The surface this antibody Fv covers is mostly loop: a hydrophobic stretch rich in valine and proline, alongside a polar corner of two histidines and an arginine. It belongs to the ferredoxin subunit of bacterial biphenyl dioxygenase. Every structure and effect described here is computed, and nothing rests on a binding measurement.

Target sequence: MALLTVAHVSELSPGEARAVEVGGRAIALFRREEGWYAIDNTCPHRGCPLAEGEVEKFLVTCPCHGSQFDIRTGAVVMPPALAPVRPYRVVVQGEDVQIEVP

Starting antibody: VH: QVQLVQSGAEVKKPGASVKVSCKAFGYTFTDYIMHWVRQAPGQGLEWVGWIHLEDGVKRYAQKFQGRVTMTRDTSISTAYMELSRLRSDDTAVYYCARQRAPKPYGFDSWGQGTMVTVSS VL: DIQMTQSPSSVSASVGDRVTIACQASQYIEDFVNWYQQRPGKAPQLLIYKADKLKSGVPSRFSGSGSGTDFTLTINSLQPEDFATYYCQQIYGLLFTFGGGTKLEIK

In silico complex, binder last:
Amino acid sequence: MALLTVAHVSELSPGEARAVEVGGRAIALFRREEGWYAIDNTCPHRGCPLAEGEVEKFLVTCPCHGSQFDIRTGAVVMPPALAPVRPYRVVVQGEDVQIEVP
Amino acid sequence: QVQLVQSGAEVKKPGASVKVSCKAFGYTFTDYIMHWVRQAPGQGLEWVGWIHLEDGVKRYAQKFQGRVTMTRDTSISTAYMELSRLRSDDTAVYYCARQRAPKPYGFDSWGQGTMVTVSS
Amino acid sequence: DIQMTQSPSSVSASVGDRVTIACQASQYIEDFVNWYQQRPGKAPQLLIYKADKLKSGVPSRFSGSGSGTDFTLTINSLQPEDFATYYCQQIYGLLFTFGGGTKLEIK
């Protein structure tokens, strides 16, 4: 497991999200009022980018067919996606936003 | 306008299979998830499973896994539920019901129900 | 896997009464709860979705509330057509579950 810097804290405001590539992985990074969250960016239904989805509370809606995932755990909360997405630990070190990847 | 019309009542013997159809009218069939829900006489509602009508992705309640198959034919706006190895406790009214994707809407239109009776 | 415990299983009330029906989820499910009315011999009809959103055409005497694990359906000023069975439903995740139902009977 390695912590890799993917953004500066000033690059996202609360409510914003960004796709990042880190450790050979496409990851959706979310900033919320209370903290930062990260999950796989690829929706397991049809591969659509979750960083482009709308977020309400902690639920991201895939922009293509409306699968919903909890950005804290990666759990699927609305179909048609059948599998969860992988969650990642986010660490803010100073002003560096870091994601822990295998 | 919006309507789900199901196939007629069925009487089956234990061990047989039944296939219930649900034809949609008055809306874009593939914009929805189709659910199947059953109700034994005098009992509550029991969810059987769903099928995403655009691409056929599906999930079943664990109780029915291995005995139920949900399919659809988008060319005739029709969903199907087949239940195999029937038992007397499968006697129920079987409903189809639609749910609009992608948001967590309720089942806003229901078929009239299909009575399936399993008796020897 | 998510259980919905609905109470009471039946209730007797008079026209004009206020009735509250409760559902409790076995885990946190946000506001992913729907409510249905079923009259004898008929298919269920959607009343409330997303815990508190009234389906178009449903009378305003029906309301829903709750979030997390505890949800209620309230019927203000019961009418004769409201005597039916009511079901809550969770739609969190991939496996959906109905409550056991509440039969509302005329007193």
């Amino acid at each position: 497991m390695a912590l890799l810097t993917v953004a500066h804290v000033s690059e996202l405001s609360p409510g914003e999200a960004r796709a990042v590539e880190v450790g050979g992985r496409a990851i959706a990074l979310f900033r919320r009022e209370e903290g930062w969250y990260a999950i796989d960016n690829t929706c397991p239904h049809r591969g659509c980018p979750l960083a482009e989805g709308e977020v309400e509370k902690f639920l991201v809606t895939c922009p293509c067919h409306g699968s919903q995932f909890d950005i804290r755990t990666g759990a699927v909360v609305m179909p048609p996606a059948l599998a969860p997405v992988r969650p990642y630990r986010v660490v803010v070190q100073g002003e560096d936003v870091q994601i822990e990847v295998p | 306008q919006v309507q789900l019309v199901q196939s007629g009542a069925e009487v089956k013997k234990p061990g047989a299979s039944v296939k219930v159809s649900c034809k949609a009218f008055g809306y874009t069939f593939t914009d929805y998830i189709m659910h199947w829900v059953r109700q034994a006489p005098g009992q509550g509602l029991e969810w059987v499973g769903w099928i995403h009508l655009e691409d056929g992705v599906k999930r079943y309640a664990q109780k029915f896994q291995g005995r139920v198959t949900m399919t659809r034919d988008t060319s005739i706006s029709t969903a199907y539920m087949e239940l195999s190895r029937l038992r007397s406790d499968d006697t129920a009214v079987y409903y189809c019901a639609r749910q609009r994707a992608p948001k967590p809407y309720g089942f806003d239109s229901w078929g009239q129900g299909t009575m399936v009776t399993v008796s020897s | 896997d998510i259980q919905m415990t609905q109470s009471p299983s039946s209730v007797s009330a008079s026209v004009g009464d206020r009735v509250t029906i409760a559902c409790q989820a076995s885990q946190y499910i946000e506001d992913f709860v729907n409510w249905y009315q079923q009259r004898p011999g008929k298919a269920p009809q959607l009343l409330i979705y997303k815990a508190d959103k009234l389906k178009s055409g449903v009378p305003s005497r029906f309301s829903g509330s709750g979030s997390g694990t505890d949800f209620t359906l309230t019927i203000n000023s019961l009418q004769p057509e409201d005597f039916a069975t009511y079901y809550c439903q969770q739609i969190y995740g991939l496996l959906f579950t109905f409550g056991g139902g509440t039969k509302l009977e005329i007193k």

Numbering runs sequentially along each chain. Antibody residues are marked heavy or light, and unmarked residues are the target's.

## Heavy 54 and light 92

What does heavy E54H + light Y92F do to the starting design? Predicted affinity falls sharply. Originally, heavy Glu54 in CDR-H2 hydrogen-bonds to His65, and light Tyr92 in CDR-L3 rests on Val77. The mutant cannot be placed reliably, so contacts do not reveal which mutation is responsible.

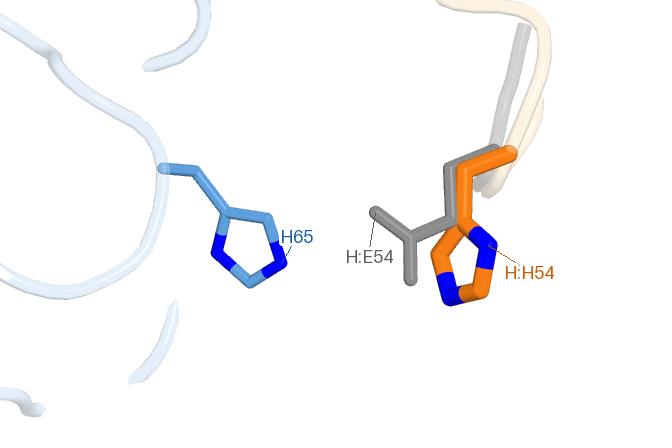
Heavy E54H is overlaid on the earlier pose near His65, with the old side chain gray, the new one orange and the target blue. Dashes in these pictures mark polar contacts in a single prediction; the discussion ignores those that don't recur across predictions.

## Heavy 55 and light 92

How does heavy D55Y + light Y92D fare? It is expected to reduce affinity greatly. Heavy Asp55 in CDR-H2 forms a hydrogen bond with His45 and a salt bridge with Arg46. No dependable pose emerges, but removing that charge and placing another beside hydrophobic Val77 could both be costly.

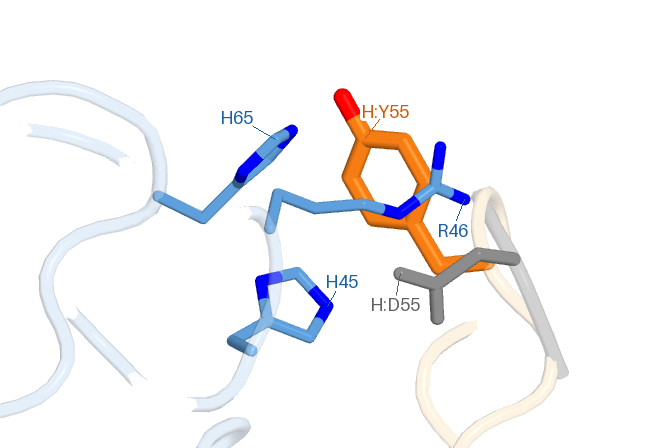
Heavy D55Y is overlaid on the earlier pose beside His45, Arg46 and His65.

## Heavy 52 and light 32

What follows from heavy H52F + light F32Y? The pair is predicted to strengthen binding, and this mutant becomes the best design so far. Heavy Phe52 in CDR-H2 keeps the histidine's contacts with His65 and Pro80 and adds His45. Light Tyr32 in CDR-L1 still meets Leu59, Val77 and Met78, and now hydrogen-bonds to Gln68.

Elsewhere, light Lys50 gains a salt bridge with Glu56, and heavy Pro102 leaves Gly66. The broader ring contact, the added hydroxyl or both may explain the gain.

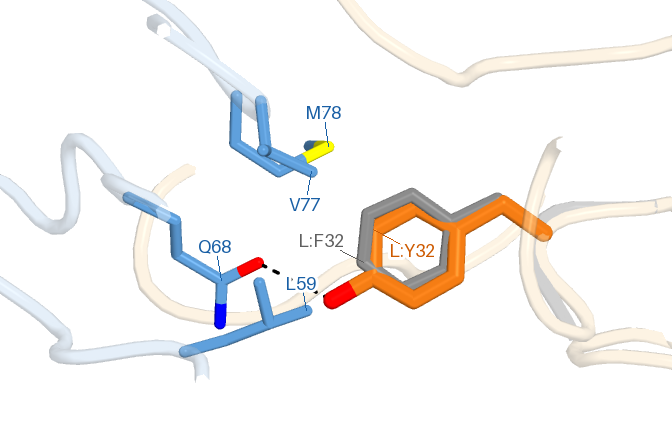
Light F32Y is shown with Leu59, Gln68, Val77 and Met78.

## Heavy 55

What happens with heavy D55H alone? The mutant is far less likely to bind, by the model, and its placement is uncertain. Histidine can form hydrogen bonds but has no negative charge, which suggests that aspartate's pairing with Arg46 matters.

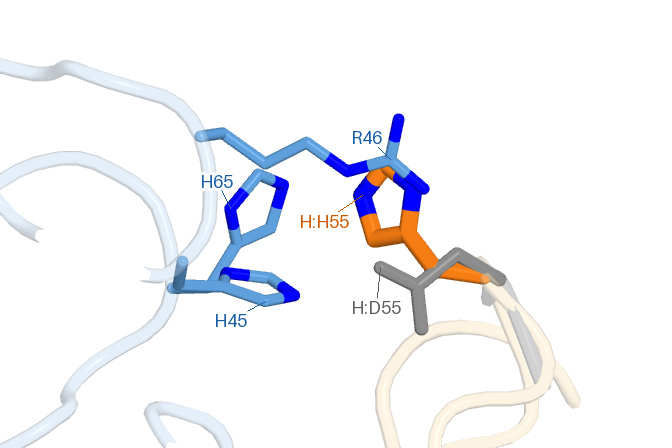
Heavy D55H is overlaid on the earlier pose near His45, Arg46 and His65.

## Heavy 55 and 59

Where does heavy D55R + R59Y lead? It is predicted to diminish binding severely. The first mutation replaces Arg46's acidic partner with a like charge, and the second alters a CDR-H2 residue lying against Leu82. Repulsion is plausible, though there is no trustworthy pose to check.

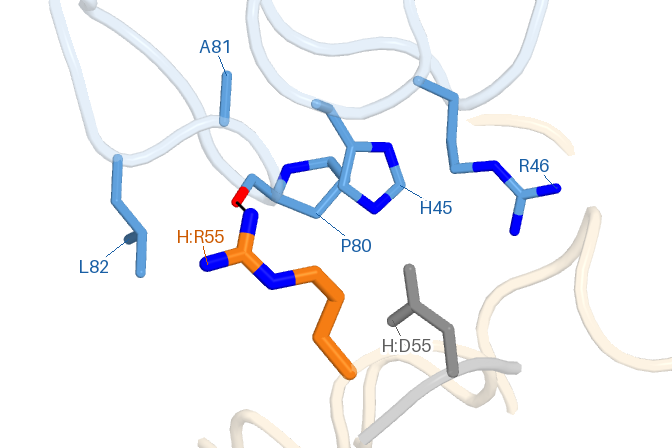
Heavy D55R appears with His45, Arg46 and Pro80.

## Light 93 and 94

How does CDR-L3 respond to light G93P + L94V? Predicted affinity falls steeply. Light Gly93 makes a backbone hydrogen bond with Val77, whereas proline, lacking an amide hydrogen, only grazes it. Light Val94 takes up a backbone bond to Val77 but loses leucine's reach to Leu82, and light Tyr32 lets go of Gln68 and Met78. The loop probably seats differently.

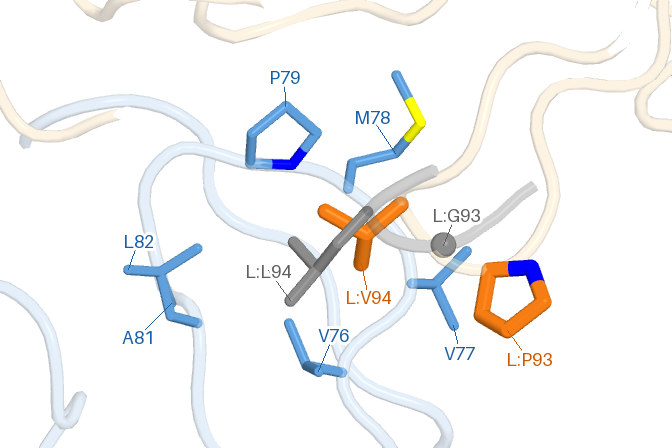
Light G93P + L94V is shown along Val76, Val77, Met78, Pro79 and Leu82.

## Heavy 50 and 52

What is the effect of heavy W50Y + F52T? It is predicted to weaken binding greatly. In CDR-H2, heavy Trp50 covers Pro79, Pro80 and Leu82, while heavy Phe52 spans Pro80 and both histidines. Shrinking both presumably sacrifices packing, although the mutant's pose is unresolved.

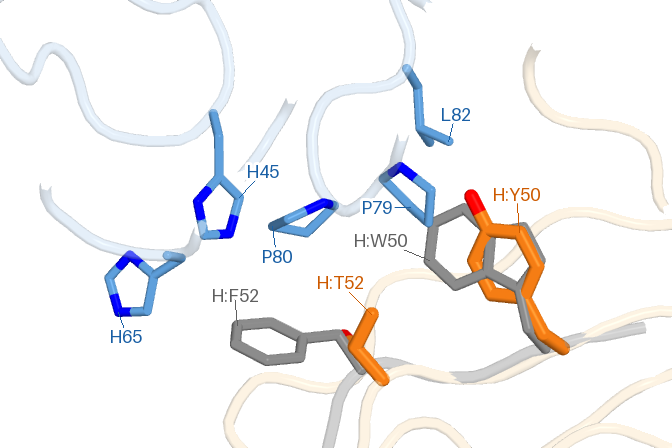
Heavy W50Y + F52T appears with His45, His65, Pro79, Pro80 and Leu82.

## Heavy 33 and light 30

What does heavy I33F + light E30I bring? It is expected to enhance affinity, and both mutations are kept. In CDR-H1, heavy Ile33 meets only Pro79, while phenylalanine also reaches Pro80. Light Glu30 in CDR-L1, initially paired with Arg72 and near the like-charged Asp70, by now only brushes Lys57 and Arg72. Its replacement skims Leu59.

Heavy Pro102 regains Gly66, while light Tyr32 loses Leu59 and light Lys50 loses its salt bridge. Aromatic faces stack well on proline rings, a possible reason for the gain, but neither mutation is tested alone.

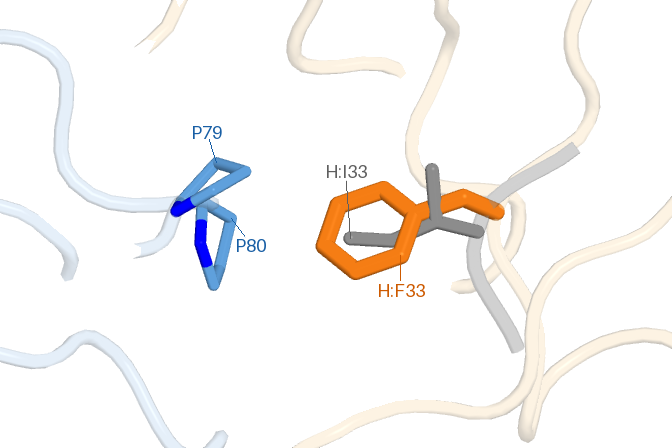
Heavy I33F is shown beside Pro79 and Pro80.

## Heavy 102

How does heavy P102G compare? Predicted affinity rises, making this the best design so far. Proline in CDR-H3 sits against Gly66, whereas glycine lies in faint contact with Thr61, His65, Gly66 and Met78. These contacts do not explain the gain, though a more flexible loop may settle more comfortably.

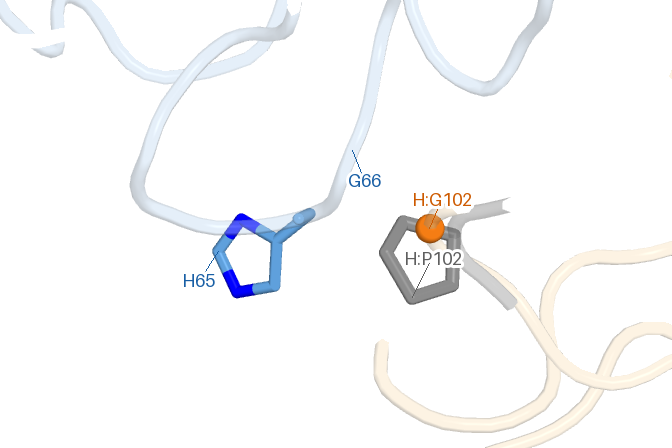
Heavy P102G appears near His65 and Gly66.

## Heavy 57 and 58

What comes of heavy V57I + K58L? Predicted affinity holds about steady, and the pair is not kept. In CDR-H2, heavy Ile57 leans on Leu82 as valine does, and heavy Leu58, like lysine, hardly reaches it. The extra hydrophobicity apparently finds little to cover.

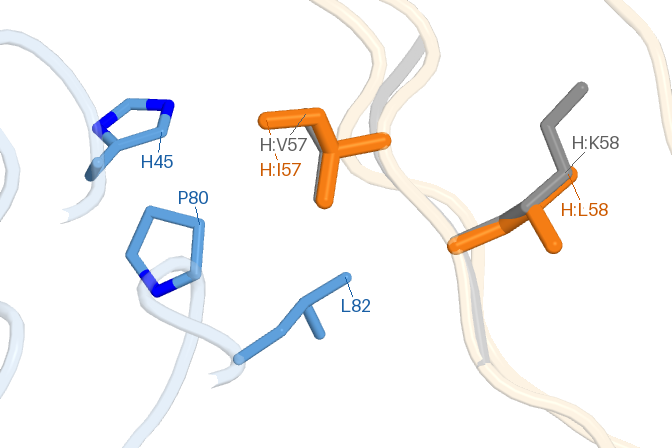
Heavy V57I + K58L is shown with His45, Pro80 and Leu82.

## Light 28

And light Y28F? Modelled binding is essentially unchanged, so tyrosine stays. Either ring in CDR-L1 only brushes Phe58, suggesting that the hydroxyl contributes little.

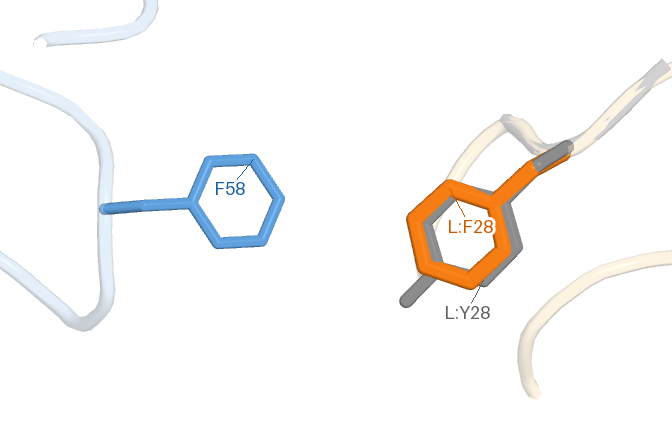
Light Y28F appears beside Phe58.

## Heavy 52 and light 92

What do the asparagines of heavy F52N + light Y92N do? They are predicted to diminish binding sharply. Ring packing gives way to glancing contacts, with His45 and Pro80 for heavy Asn52 and with Val77 for light Asn92. Heavy Glu54 also loses its bond to His65, and heavy Trp50 leaves Pro80. Small polar groups seem unable to fill the space.

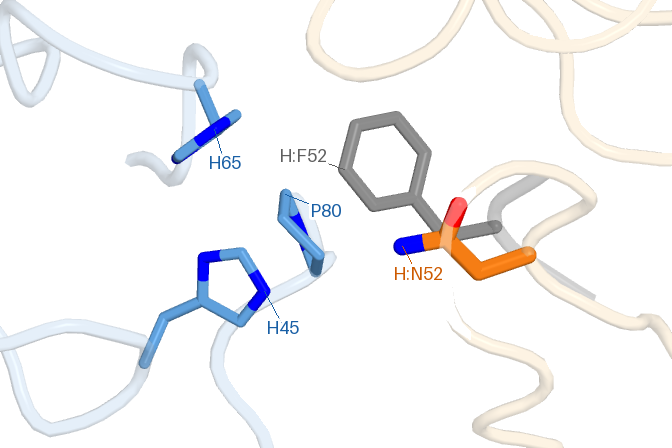
Heavy F52N is shown with His45, His65 and Pro80.

## Heavy 50 and 55

How does heavy W50Y + D55P turn out? The mutant is much less likely to bind, by the model. Heavy Tyr50 retains only Pro79 of tryptophan's three partners, and heavy Pro55 makes no lasting contact. Heavy Glu54 switches from His65 to His45 and Arg46, while heavy Phe52 loses both histidines. The substitute salt bridge evidently cannot offset these losses.

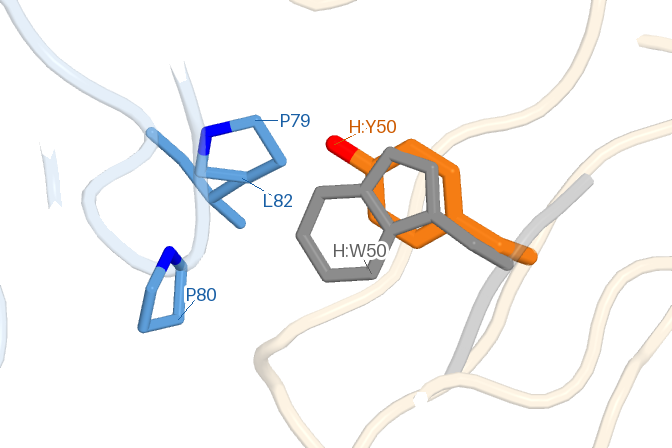
Heavy W50Y appears with Pro79, Pro80 and Leu82.

## Heavy 52

What about heavy F52V by itself? It is expected to reduce affinity greatly. Valine keeps Pro80 but misses His45 and His65. Heavy Phe33 also loses Pro80, and heavy Pro104 loses Met78. Hydrophobicity alone appears insufficient here without a ring's reach.

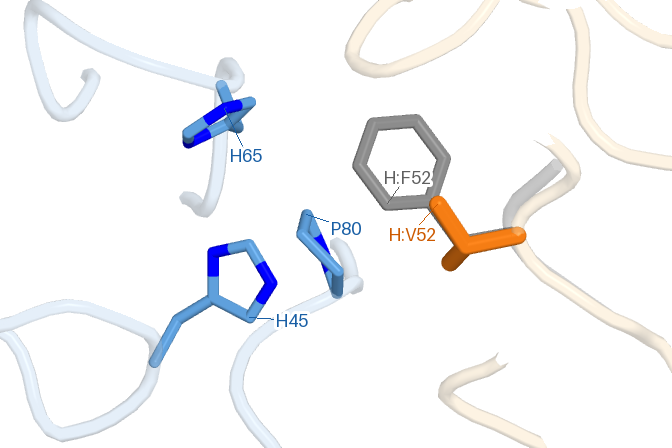
Heavy F52V is shown near His45, His65 and Pro80.

## Heavy 106 and light 32

What results from heavy G106Y + light Y32N? Predicted affinity stays roughly level, and neither mutation is carried forward. Heavy 106 in CDR-H3 has no stable target contact before or after. Light Asn32 loses the Gln68 bond and only skims Val77 and Met78, and some packing elsewhere goes too. New contacts may compensate: heavy Lys103 pairs with Glu56, and heavy Tyr105 rests on Gln68 and hydrogen-bonds to the Gly66 backbone.

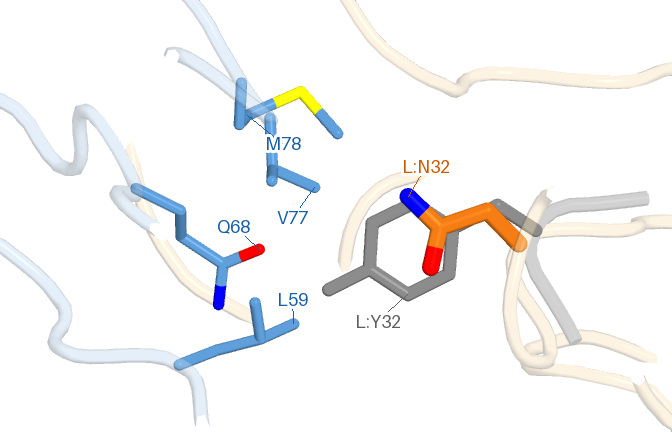
Light Y32N appears with Leu59, Gln68, Val77 and Met78.

## Heavy 54

What difference does heavy E54Q make? Expected affinity is much the same, and glutamate stays. Glutamine preserves the hydrogen bond to His65, so this contact seems not to need a charge.

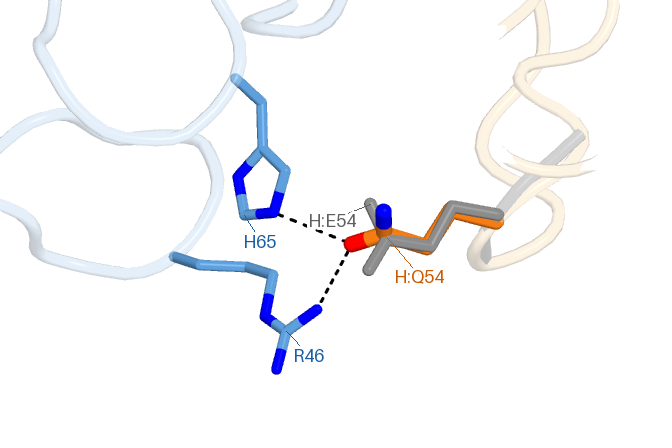
Heavy E54Q is shown beside Arg46 and His65.

## What the predictions favor

The best design overall carries heavy I33F + H52F + P102G and light E30I + F32Y. Its interface is modelled with confidence, and it is far more likely to bind than the start, by the model.

Final antibody: VH: QVQLVQSGAEVKKPGASVKVSCKAFGYTFTDYFMHWVRQAPGQGLEWVGWIFLEDGVKRYAQKFQGRVTMTRDTSISTAYMELSRLRSDDTAVYYCARQRAGKPYGFDSWGQGTMVTVSS VL: DIQMTQSPSSVSASVGDRVTIACQASQYIIDYVNWYQQRPGKAPQLLIYKADKLKSGVPSRFSGSGSGTDFTLTINSLQPEDFATYYCQQIYGLLFTFGGGTKLEIK

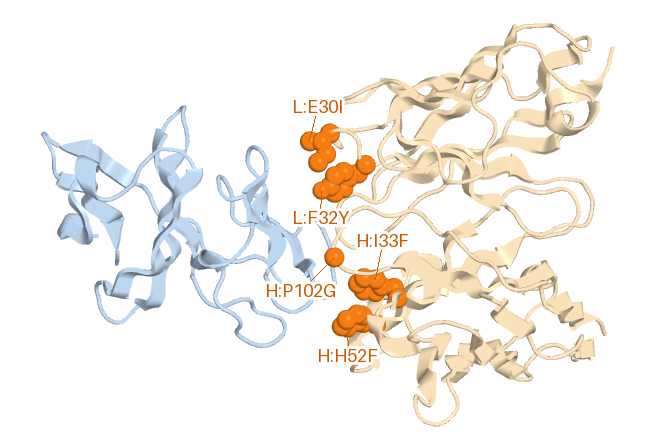
The whole complex shows the target in pale blue, the antibody in pale orange and the mutated side chains as orange spheres.

The predictions favor large aromatic side chains around Pro79 and Pro80: phenylalanine at heavy 33, tryptophan at heavy 50 and, most clearly, phenylalanine at heavy 52, which also reaches both histidines. At the polar corner, they favor aspartate at heavy 55 for His45 and Arg46, and glutamate or glutamine at heavy 54 for His65.

Along the hydrophobic stretch, light Tyr92, light Gly93 and light Leu94 supply packing and a backbone bond, though they are only tested in paired mutations. Glycine is preferred to proline at heavy 102, and tyrosine suits light 32 but may be replaceable if CDR-H3 compensates. The changes to avoid, by the model, are removing the acid at heavy 55, shrinking the CDR-H2 rings and disturbing the CDR-L3 backbone beside Val77.